The target is a Panacea domain-containing protein from Paracoccaceae.

Target sequence: MIQFRFNPVKAAQAVHQMLVWADGTLDFHTLLKAVYFADREMLNKHARPIFGATYRAMNYGPVPLQVYEMLKAEPYWLSEIGADEYPWVRQGSRVSVIRGDNRNPETDHLARIELELLESALNKSRGMTFDQRTRETHGMDWVQGTQRYDERMAYEDMIAPDHPLREELIEDLEAMGPRIVL

Starting minibinder: SLEEVTAILERAERGDAPAIRQLGEWIRRDFSPDPYRQQARAPREGDEEELQLVLAFVRLALKAMAA

In silico complex, binder last:
Amino acid sequence: MIQFRFNPVKAAQAVHQMLVWADGTLDFHTLLKAVYFADREMLNKHARPIFGATYRAMNYGPVPLQVYEMLKAEPYWLSEIGADEYPWVRQGSRVSVIRGDNRNPETDHLARIELELLESALNKSRGMTFDQRTRETHGMDWVQGTQRYDERMAYEDMIAPDHPLREELIEDLEAMGPRIVL
Amino acid sequence: SLEEVTAILERAERGDAPAIRQLGEWIRRDFSPDPYRQQARAPREGDEEELQLVLAFVRLALKAMAA
Repeated sequence: MIQFRFNPVKAAQAVHQMLVWADGTLDFHTLLKAVYFADREMLNKHARPIFGATYRAMNYGPVPLQVYEMLKAEPYWLSEIGADEYPWVRQGSRVSVIRGDNRNPETDHLARIELELLESALNKSRGMTFDQRTRETHGMDWVQGTQRYDERMAYEDMIAPDHPLREELIEDLEAMGPRIVL
Repeated sequence: SLEEVTAILERAERGDAPAIRQLGEWIRRDFSPDPYRQQARAPREGDEEELQLVLAFVRLALKAMAA
């Protein structure tokens, strides 16, 4: 099974940047599915995810668990990102940028290609309704995840079934994934 | 270009120090921006296992980009 190490600094910067692109606020579903779309594209095109999150096959689509925890403002991640607070606040199922943090988020832990994919994925996700995002994210990777004990999705299943390098990607990432610094 | 990056990768695999540095700069900027990796993007001198991991991953990523 392919496994990666989660990079919490990259995740926090990506969430902050996506909030700025969205004029300061996003609902959880739109944001979490944008993360999924970006990670899936990154994996297929560049042989790695952006963040290394653990995905769960939840009722309304794939959920990157560690990013979800950050959106809920859970304090566990603050020490890992070296911060006293998130650059956002949570209200119900929405997050909003803290005033004064809404212009130039730090993105020095994100590559140019990661930012491009995140922006494209966010625009795609924002262009969908809740129901559309749900339908678009109940693919085979999600279906296989629902059948596992912990509902964990496998990165192997997020690689396109007709990917020209599918077998090579799976073999190599199983060996290298835990050792790669994302 | 992919051709230019591939040629540099082949030189880096043979241990060419300038190629290893140039490859590290490209990874840092465009491909793998992790600051911890940026500080050590060129494997430490004499750390063959780390060098081989970096080169193997870069080759895999370049293949995926070309596919």

All structures and binding effects described here are computed predictions rather than measurements.

Here's my read on changing binder arginine 29 to leucine, leucine 60 to tyrosine and alanine 61 to leucine: probably a large loss in affinity against the starting design, our baseline. Binder Leu60 originally nestles among target Ala47, Glu168, Leu169, Asp172 and Leu173, while the other two residues only graze the surface. Tyrosine may be too bulky for that site, though the mutant has no reliable pose to check.

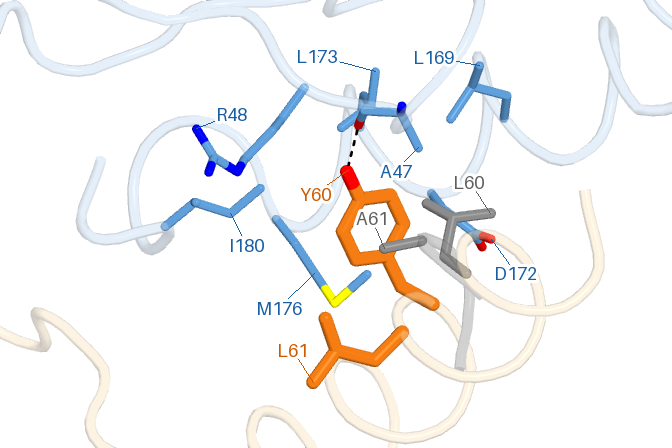
Leucine 60 to tyrosine and alanine 61 to leucine near target Ala47, Leu169 and Leu173, with old side chains gray, new ones orange and target residues blue. Only one of the repeated predictions is pictured each time, with dashes for its possible hydrogen bonds; a bond that most other predictions lack is treated as absent in the text.

Flagging aspartate 34 to serine, glutamate 49 to aspartate and phenylalanine 57 to glutamate: probably far looser than the baseline. Binder Asp34 rests on target Val181, and binder Phe57 on target Arg48 and Ile180. The mutant cannot be placed with confidence, but trading a packed ring for a charge is the likeliest cost.

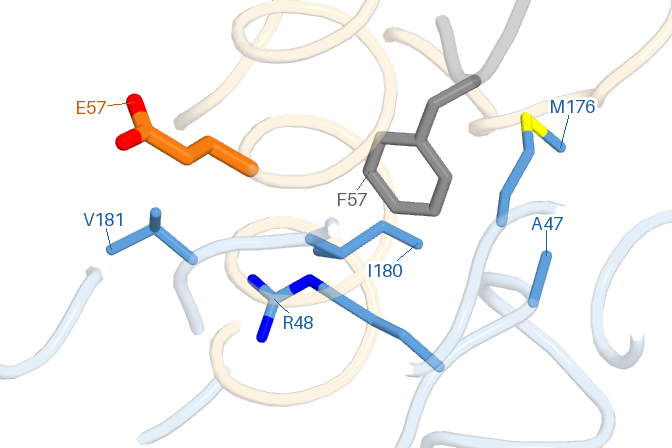
Phenylalanine 57 to glutamate, laid onto the baseline pose beside target Arg48 and Ile180.

The binder bearing aspartate 30 to glutamine, proline 35 to lysine and glutamine 38 to arginine is predicted to perform about like the baseline. Binder position 30 trades a salt bridge with target Arg112 for hydrogen bonds to His46 and Arg48. Binder position 35 leaves target His109 to bond with the Val181 backbone, and binder Arg29 gains a salt bridge with target Glu116. Gains and losses seem to cancel, and the substitutions are not kept.

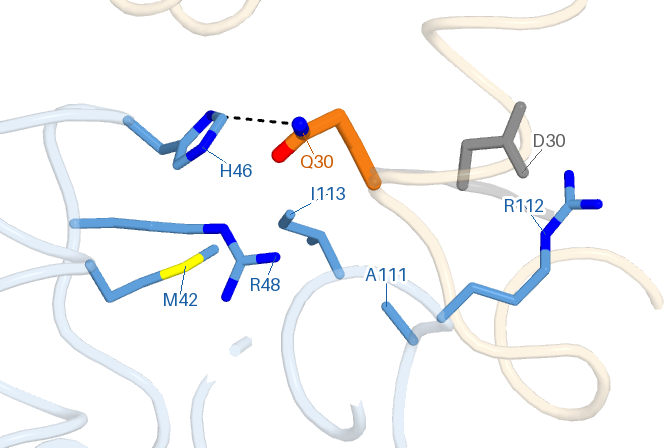
Aspartate 30 to glutamine, with target His46, Arg48 and Arg112.

Let's talk about proline 33 to tryptophan, leucine 53 to glutamate and alanine 61 to threonine. Together they badly hurt predicted binding, leaving no dependable pose. In the baseline, binder Pro33 lies against target Glu114, and binder Leu53 against target Met176 and Arg179. Glutamate is probably a poor partner for the oily methionine, although the large tryptophan could also contribute.

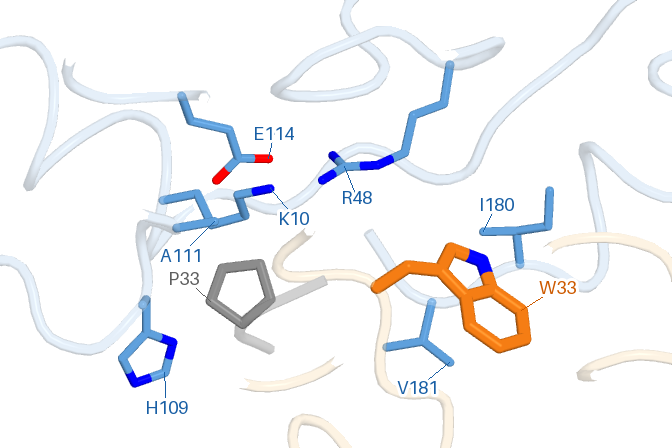
Proline 33 to tryptophan, overlaid on the baseline pose near target His109 and Glu114.

Our calculations indicate that proline 33 to phenylalanine, aspartate 34 to threonine and lysine 63 to glutamate disfavor complex formation. Binder Lys63 normally forms a salt bridge with target Glu168, so the reversal would bring two negative charges together. With the mutant's placement uncertain, that cost cannot be separated from any disturbed packing on target Glu114 and Val181.

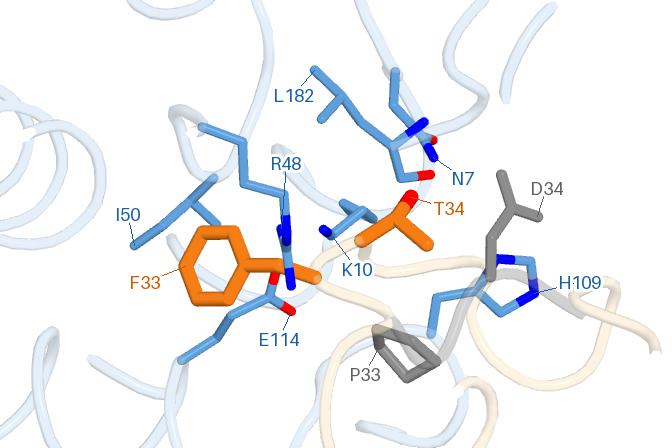
Proline 33 to phenylalanine and aspartate 34 to threonine, set on the baseline pose near target Lys10, His109 and Glu114.

Changing serine 32 to methionine, proline 35 to tyrosine and alanine 56 to tyrosine yields a binder expected to grip less firmly than the baseline. Binder Pro35 sits against target His109, while binder Ser32 and Ala56 make only glancing contact. All three replacements are larger, which suggests crowding, but no trustworthy pose emerges to confirm it.

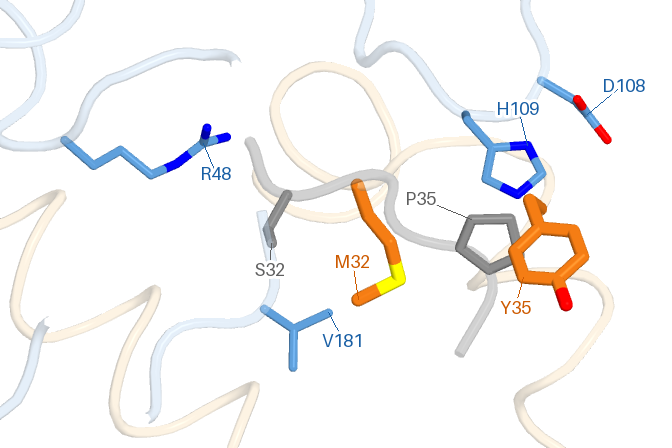
Proline 35 to tyrosine and serine 32 to methionine, with target Arg48, His109 and Val181.

My read on glutamate 49 to glycine with alanine 64 to glutamine is a probable steep drop in affinity. Binder Glu49 only brushes target Arg179, and binder Ala64 tucks against target His46. The mutant's pose is unresolved; glycine may destabilize the helix, and glutamine may be too long or polar for its niche.

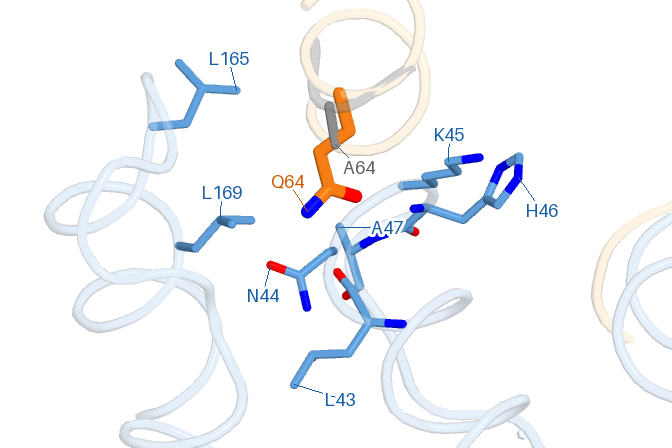
Alanine 64 to glutamine, placed on the baseline pose among target Lys45, His46 and Leu165.

Flagging leucine 53 to valine, leucine 60 to phenylalanine and alanine 64 to valine: probably looser than the baseline. Each original residue packs against the target from the same binder helix, and the mutant finds no convincing fit. Valine may fall short of target Met176 from binder position 53, or the rigid ring may sit poorly against target Leu169 and Leu173.

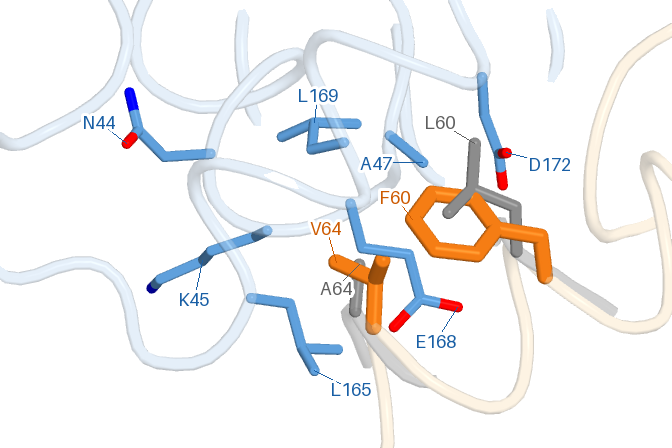
Leucine 60 to phenylalanine and alanine 64 to valine, near target Lys45, Ala47 and Leu169.

The binder bearing phenylalanine 57 to serine and methionine 65 to isoleucine is predicted to underperform the baseline by a wide margin. Serine is probably too small to cover target Arg48 and Ile180 as the ring does. Binder Met65's packing on target His46 and backbone bond with target Lys45 may suffer too, though the new geometry is uncertain.

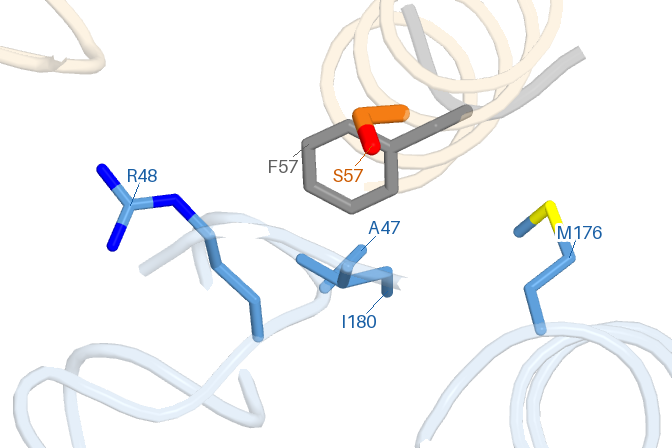
Phenylalanine 57 to serine, facing target Arg48 and Ile180.

Let's talk about phenylalanine 31 to asparagine with alanine 61 to glutamine. The pair helps modelled binding. Where binder Ala61 only skims the surface, glutamine reaches target His46, packing against it and hydrogen bonding to its backbone. Binder position 31 gives up its backbone bond to target Arg48, and binder Pro33 leaves target Glu114. The glutamine's reach and amide offer a plausible explanation, but neither substitution is tested alone. Both enter the new baseline.

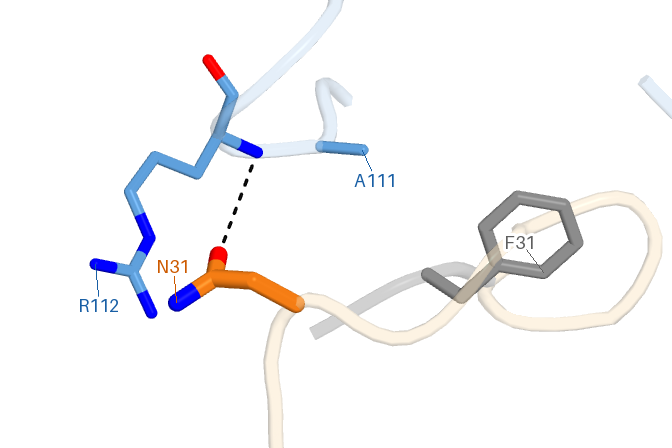
Phenylalanine 31 to asparagine near target Ala111 and Arg112, with the old binder laid onto the new pose.

Our calculations indicate that leucine 60 to phenylalanine with alanine 64 to glycine strongly disfavors complex formation. No credible pose results. The ring may again misfit the leucine's site by target Leu169 and Leu173, while glycine removes a methyl group near target His46 and tends to weaken helices.

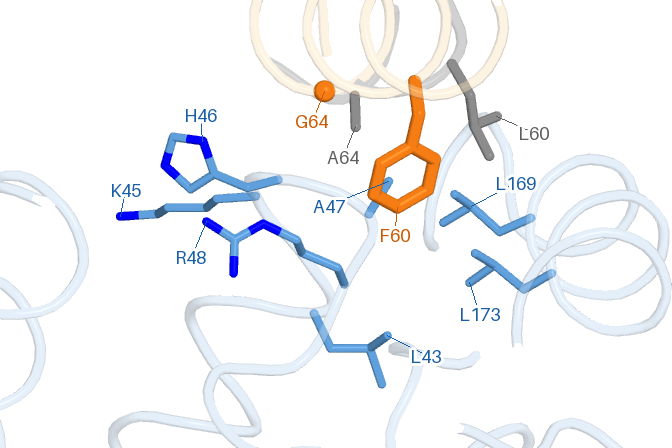
Leucine 60 to phenylalanine and alanine 64 to glycine, superposed on the baseline pose by target His46, Leu169 and Leu173.

Changing glutamine 39 to arginine, leucine 53 to valine and leucine 60 to phenylalanine yields a binder predicted to grip far less firmly than the baseline. Binder Gln39 hardly meets target Val181, whereas the two leucines lie along the target stretch from Glu168 to Arg179. The mutant has no settled pose, but another loss with these two leucine substitutions suggests that shape matters as well as hydrophobicity.

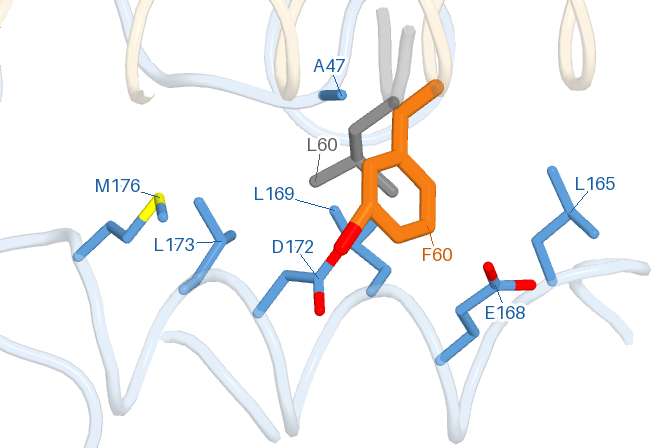
Leucine 60 to phenylalanine, among target Ala47, Leu169, Asp172 and Leu173.

Here's my read on arginine 21 to glutamate, proline 33 to alanine and alanine 64 to valine: probably a gain in affinity. Binder Val64 turns light contact into packing against target Lys45, Ala47 and His163, plausibly filling spare room. Binder Glu21 has no lasting contact, Ala33 touches only lightly, and Met65 loses its backbone bond with target Lys45. The earlier loss with Val64 may therefore reflect the accompanying leucine substitutions. All three changes join the baseline.

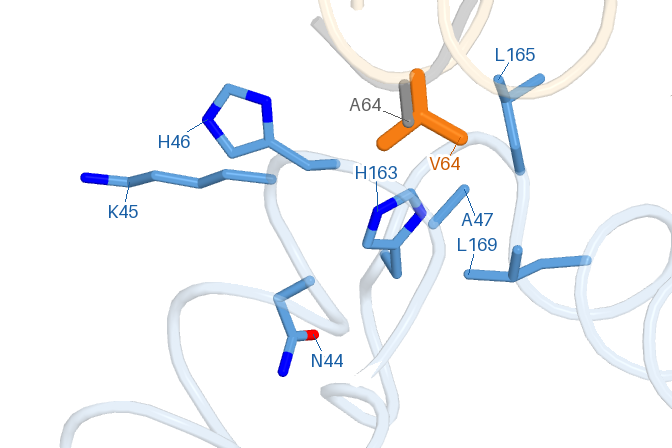
Alanine 64 to valine, with target Lys45, Ala47 and His163.

Flagging threonine 6 to valine, isoleucine 27 to leucine and alanine 67 to leucine: probably looser than the baseline. Binder positions 6 and 27 make no steady contact before or after, and Leu67 meets target Pro164 and Leu165 just as alanine does. Binder Val64 exchanges target Ala47 for Leu169, but the contacts do not explain the loss.

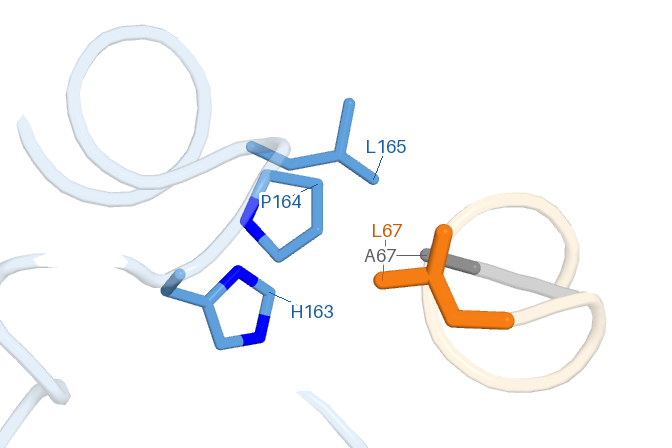
Alanine 67 to leucine, beside target His163, Pro164 and Leu165.

The binder bearing leucine 53 to phenylalanine, glutamine 61 to methionine and methionine 65 to glutamine is expected to underperform the baseline. Binder Phe53 adds packing with target Ile180, and binder Glu50 gains a salt bridge with target Arg179. However, methionine cannot reproduce binder Gln61's hydrogen bond to target His46, and binder Gln65 only grazes that histidine. The losses there appear to outweigh the additions.

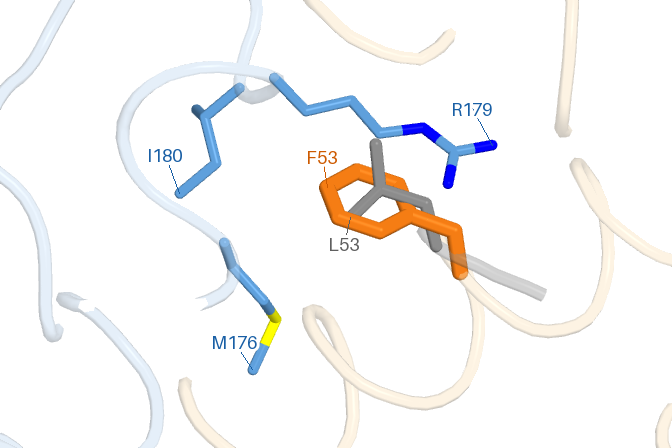
Leucine 53 to phenylalanine, against target Met176, Arg179 and Ile180.

Let's talk about asparagine 31 to threonine, serine 32 to aspartate and alanine 56 to serine. They hurt predicted binding. In the current baseline, binder Asn31 hydrogen bonds to target Arg48 and rests on target Ala111; threonine does neither. The binder also shifts, and its Asp30 loses the salt bridge with target Arg112. Binder Asp32 scarcely reaches that arginine, so its charge seems to offer no compensation.

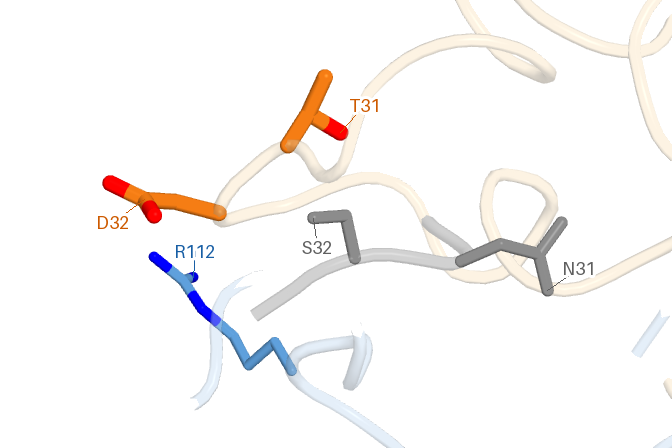
Asparagine 31 to threonine and serine 32 to aspartate by target Arg112, with the old binder overlaid on the new pose.

Our calculations indicate that proline 18 to glutamate, proline 35 to valine and tyrosine 36 to glutamine are roughly neutral toward complex formation. None of the replaced residues holds a steady contact in this baseline, which may explain the tolerance. Binder Val35 brushes target Val181 and binder Gln38 settles against it, but the baseline stays unchanged.

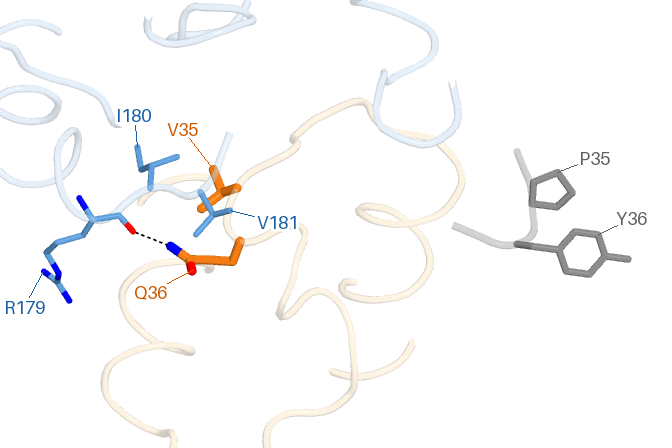
Tyrosine 36 to glutamine and proline 35 to valine near target Arg179, Ile180 and Val181, with the old binder set on the new pose.

Changing aspartate 16 to serine, proline 35 to valine and glutamine 39 to leucine yields a binder predicted to grip far more firmly than the baseline. Binder Val35 forms a backbone-to-backbone hydrogen bond with target Val181, perhaps because valine has the amide hydrogen that proline lacks. Binder position 39 releases target His109, which now packs with binder Ala33. Binder Arg29 gains a backbone bond with target Arg112, and binder Ser32 a hydrogen bond to target Lys10, while binder position 16 remains without steady contact. Val35 brings no gain in the preceding mutant, so the benefit seems to depend on the accompanying substitutions. All three are kept.

This mutant is the best design overall, with far stronger predicted binding than the start. It carries Ser16, Glu21, Asn31, Ala33, Val35, Leu39, Gln61 and Val64.

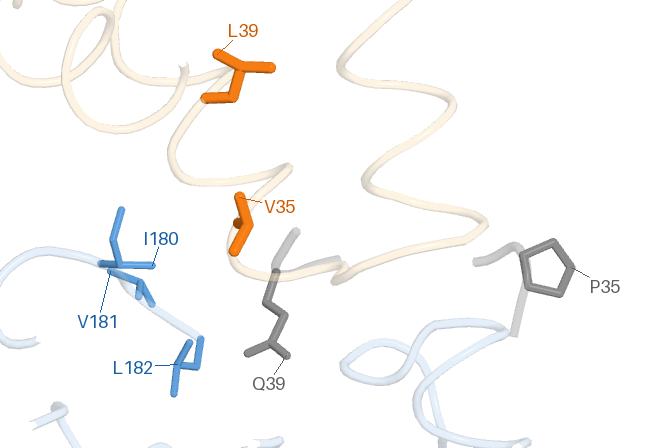
Proline 35 to valine and glutamine 39 to leucine near target Ile180, Val181 and Leu182, with the old binder superposed on the new pose.

Final design: SLEEVTAILERAERGSAPAIEQLGEWIRRDNSADVYRQLARAPREGDEEELQLVLAFVRLQLKVMAA

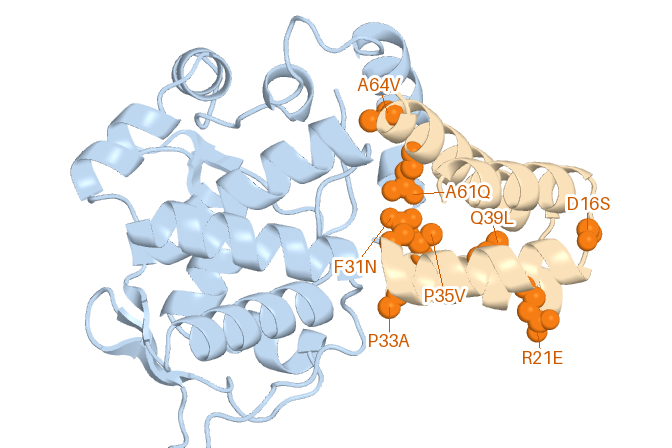
The whole final complex, with the target pale blue, the binder pale orange and side chains that differ from the start as orange spheres.

The predictions favor a binder that engages this target in two regions. One is a largely hydrophobic helix face: leucine at binder position 53 against target Met176, phenylalanine at 57 against target Arg48 and Ile180, and leucine at 60 against target Leu169 and Leu173. Further along, they favor binder Gln61 bonding to the backbone of target His46, binder Met65 packing on that histidine, binder Lys63 pairing with target Glu168, and a compact binder Val64 beside target Ala47 and His163.

The other region is more polar. Binder Asp30 pairs with target Arg112, binder Arg37 with target Asp108, and binder Asp34 hydrogen bonds to target Asn7 and His109. Binder Val35 and Gln38 hold the backbone of target Val181.

Since substitutions always come in groups, the cautions are inferences. The predictions argue against aromatic rings at binder position 60, small polar or acidic residues at 57, replacing the leucine at 53, reversing the charge at 63, and putting glycine in the contact helix.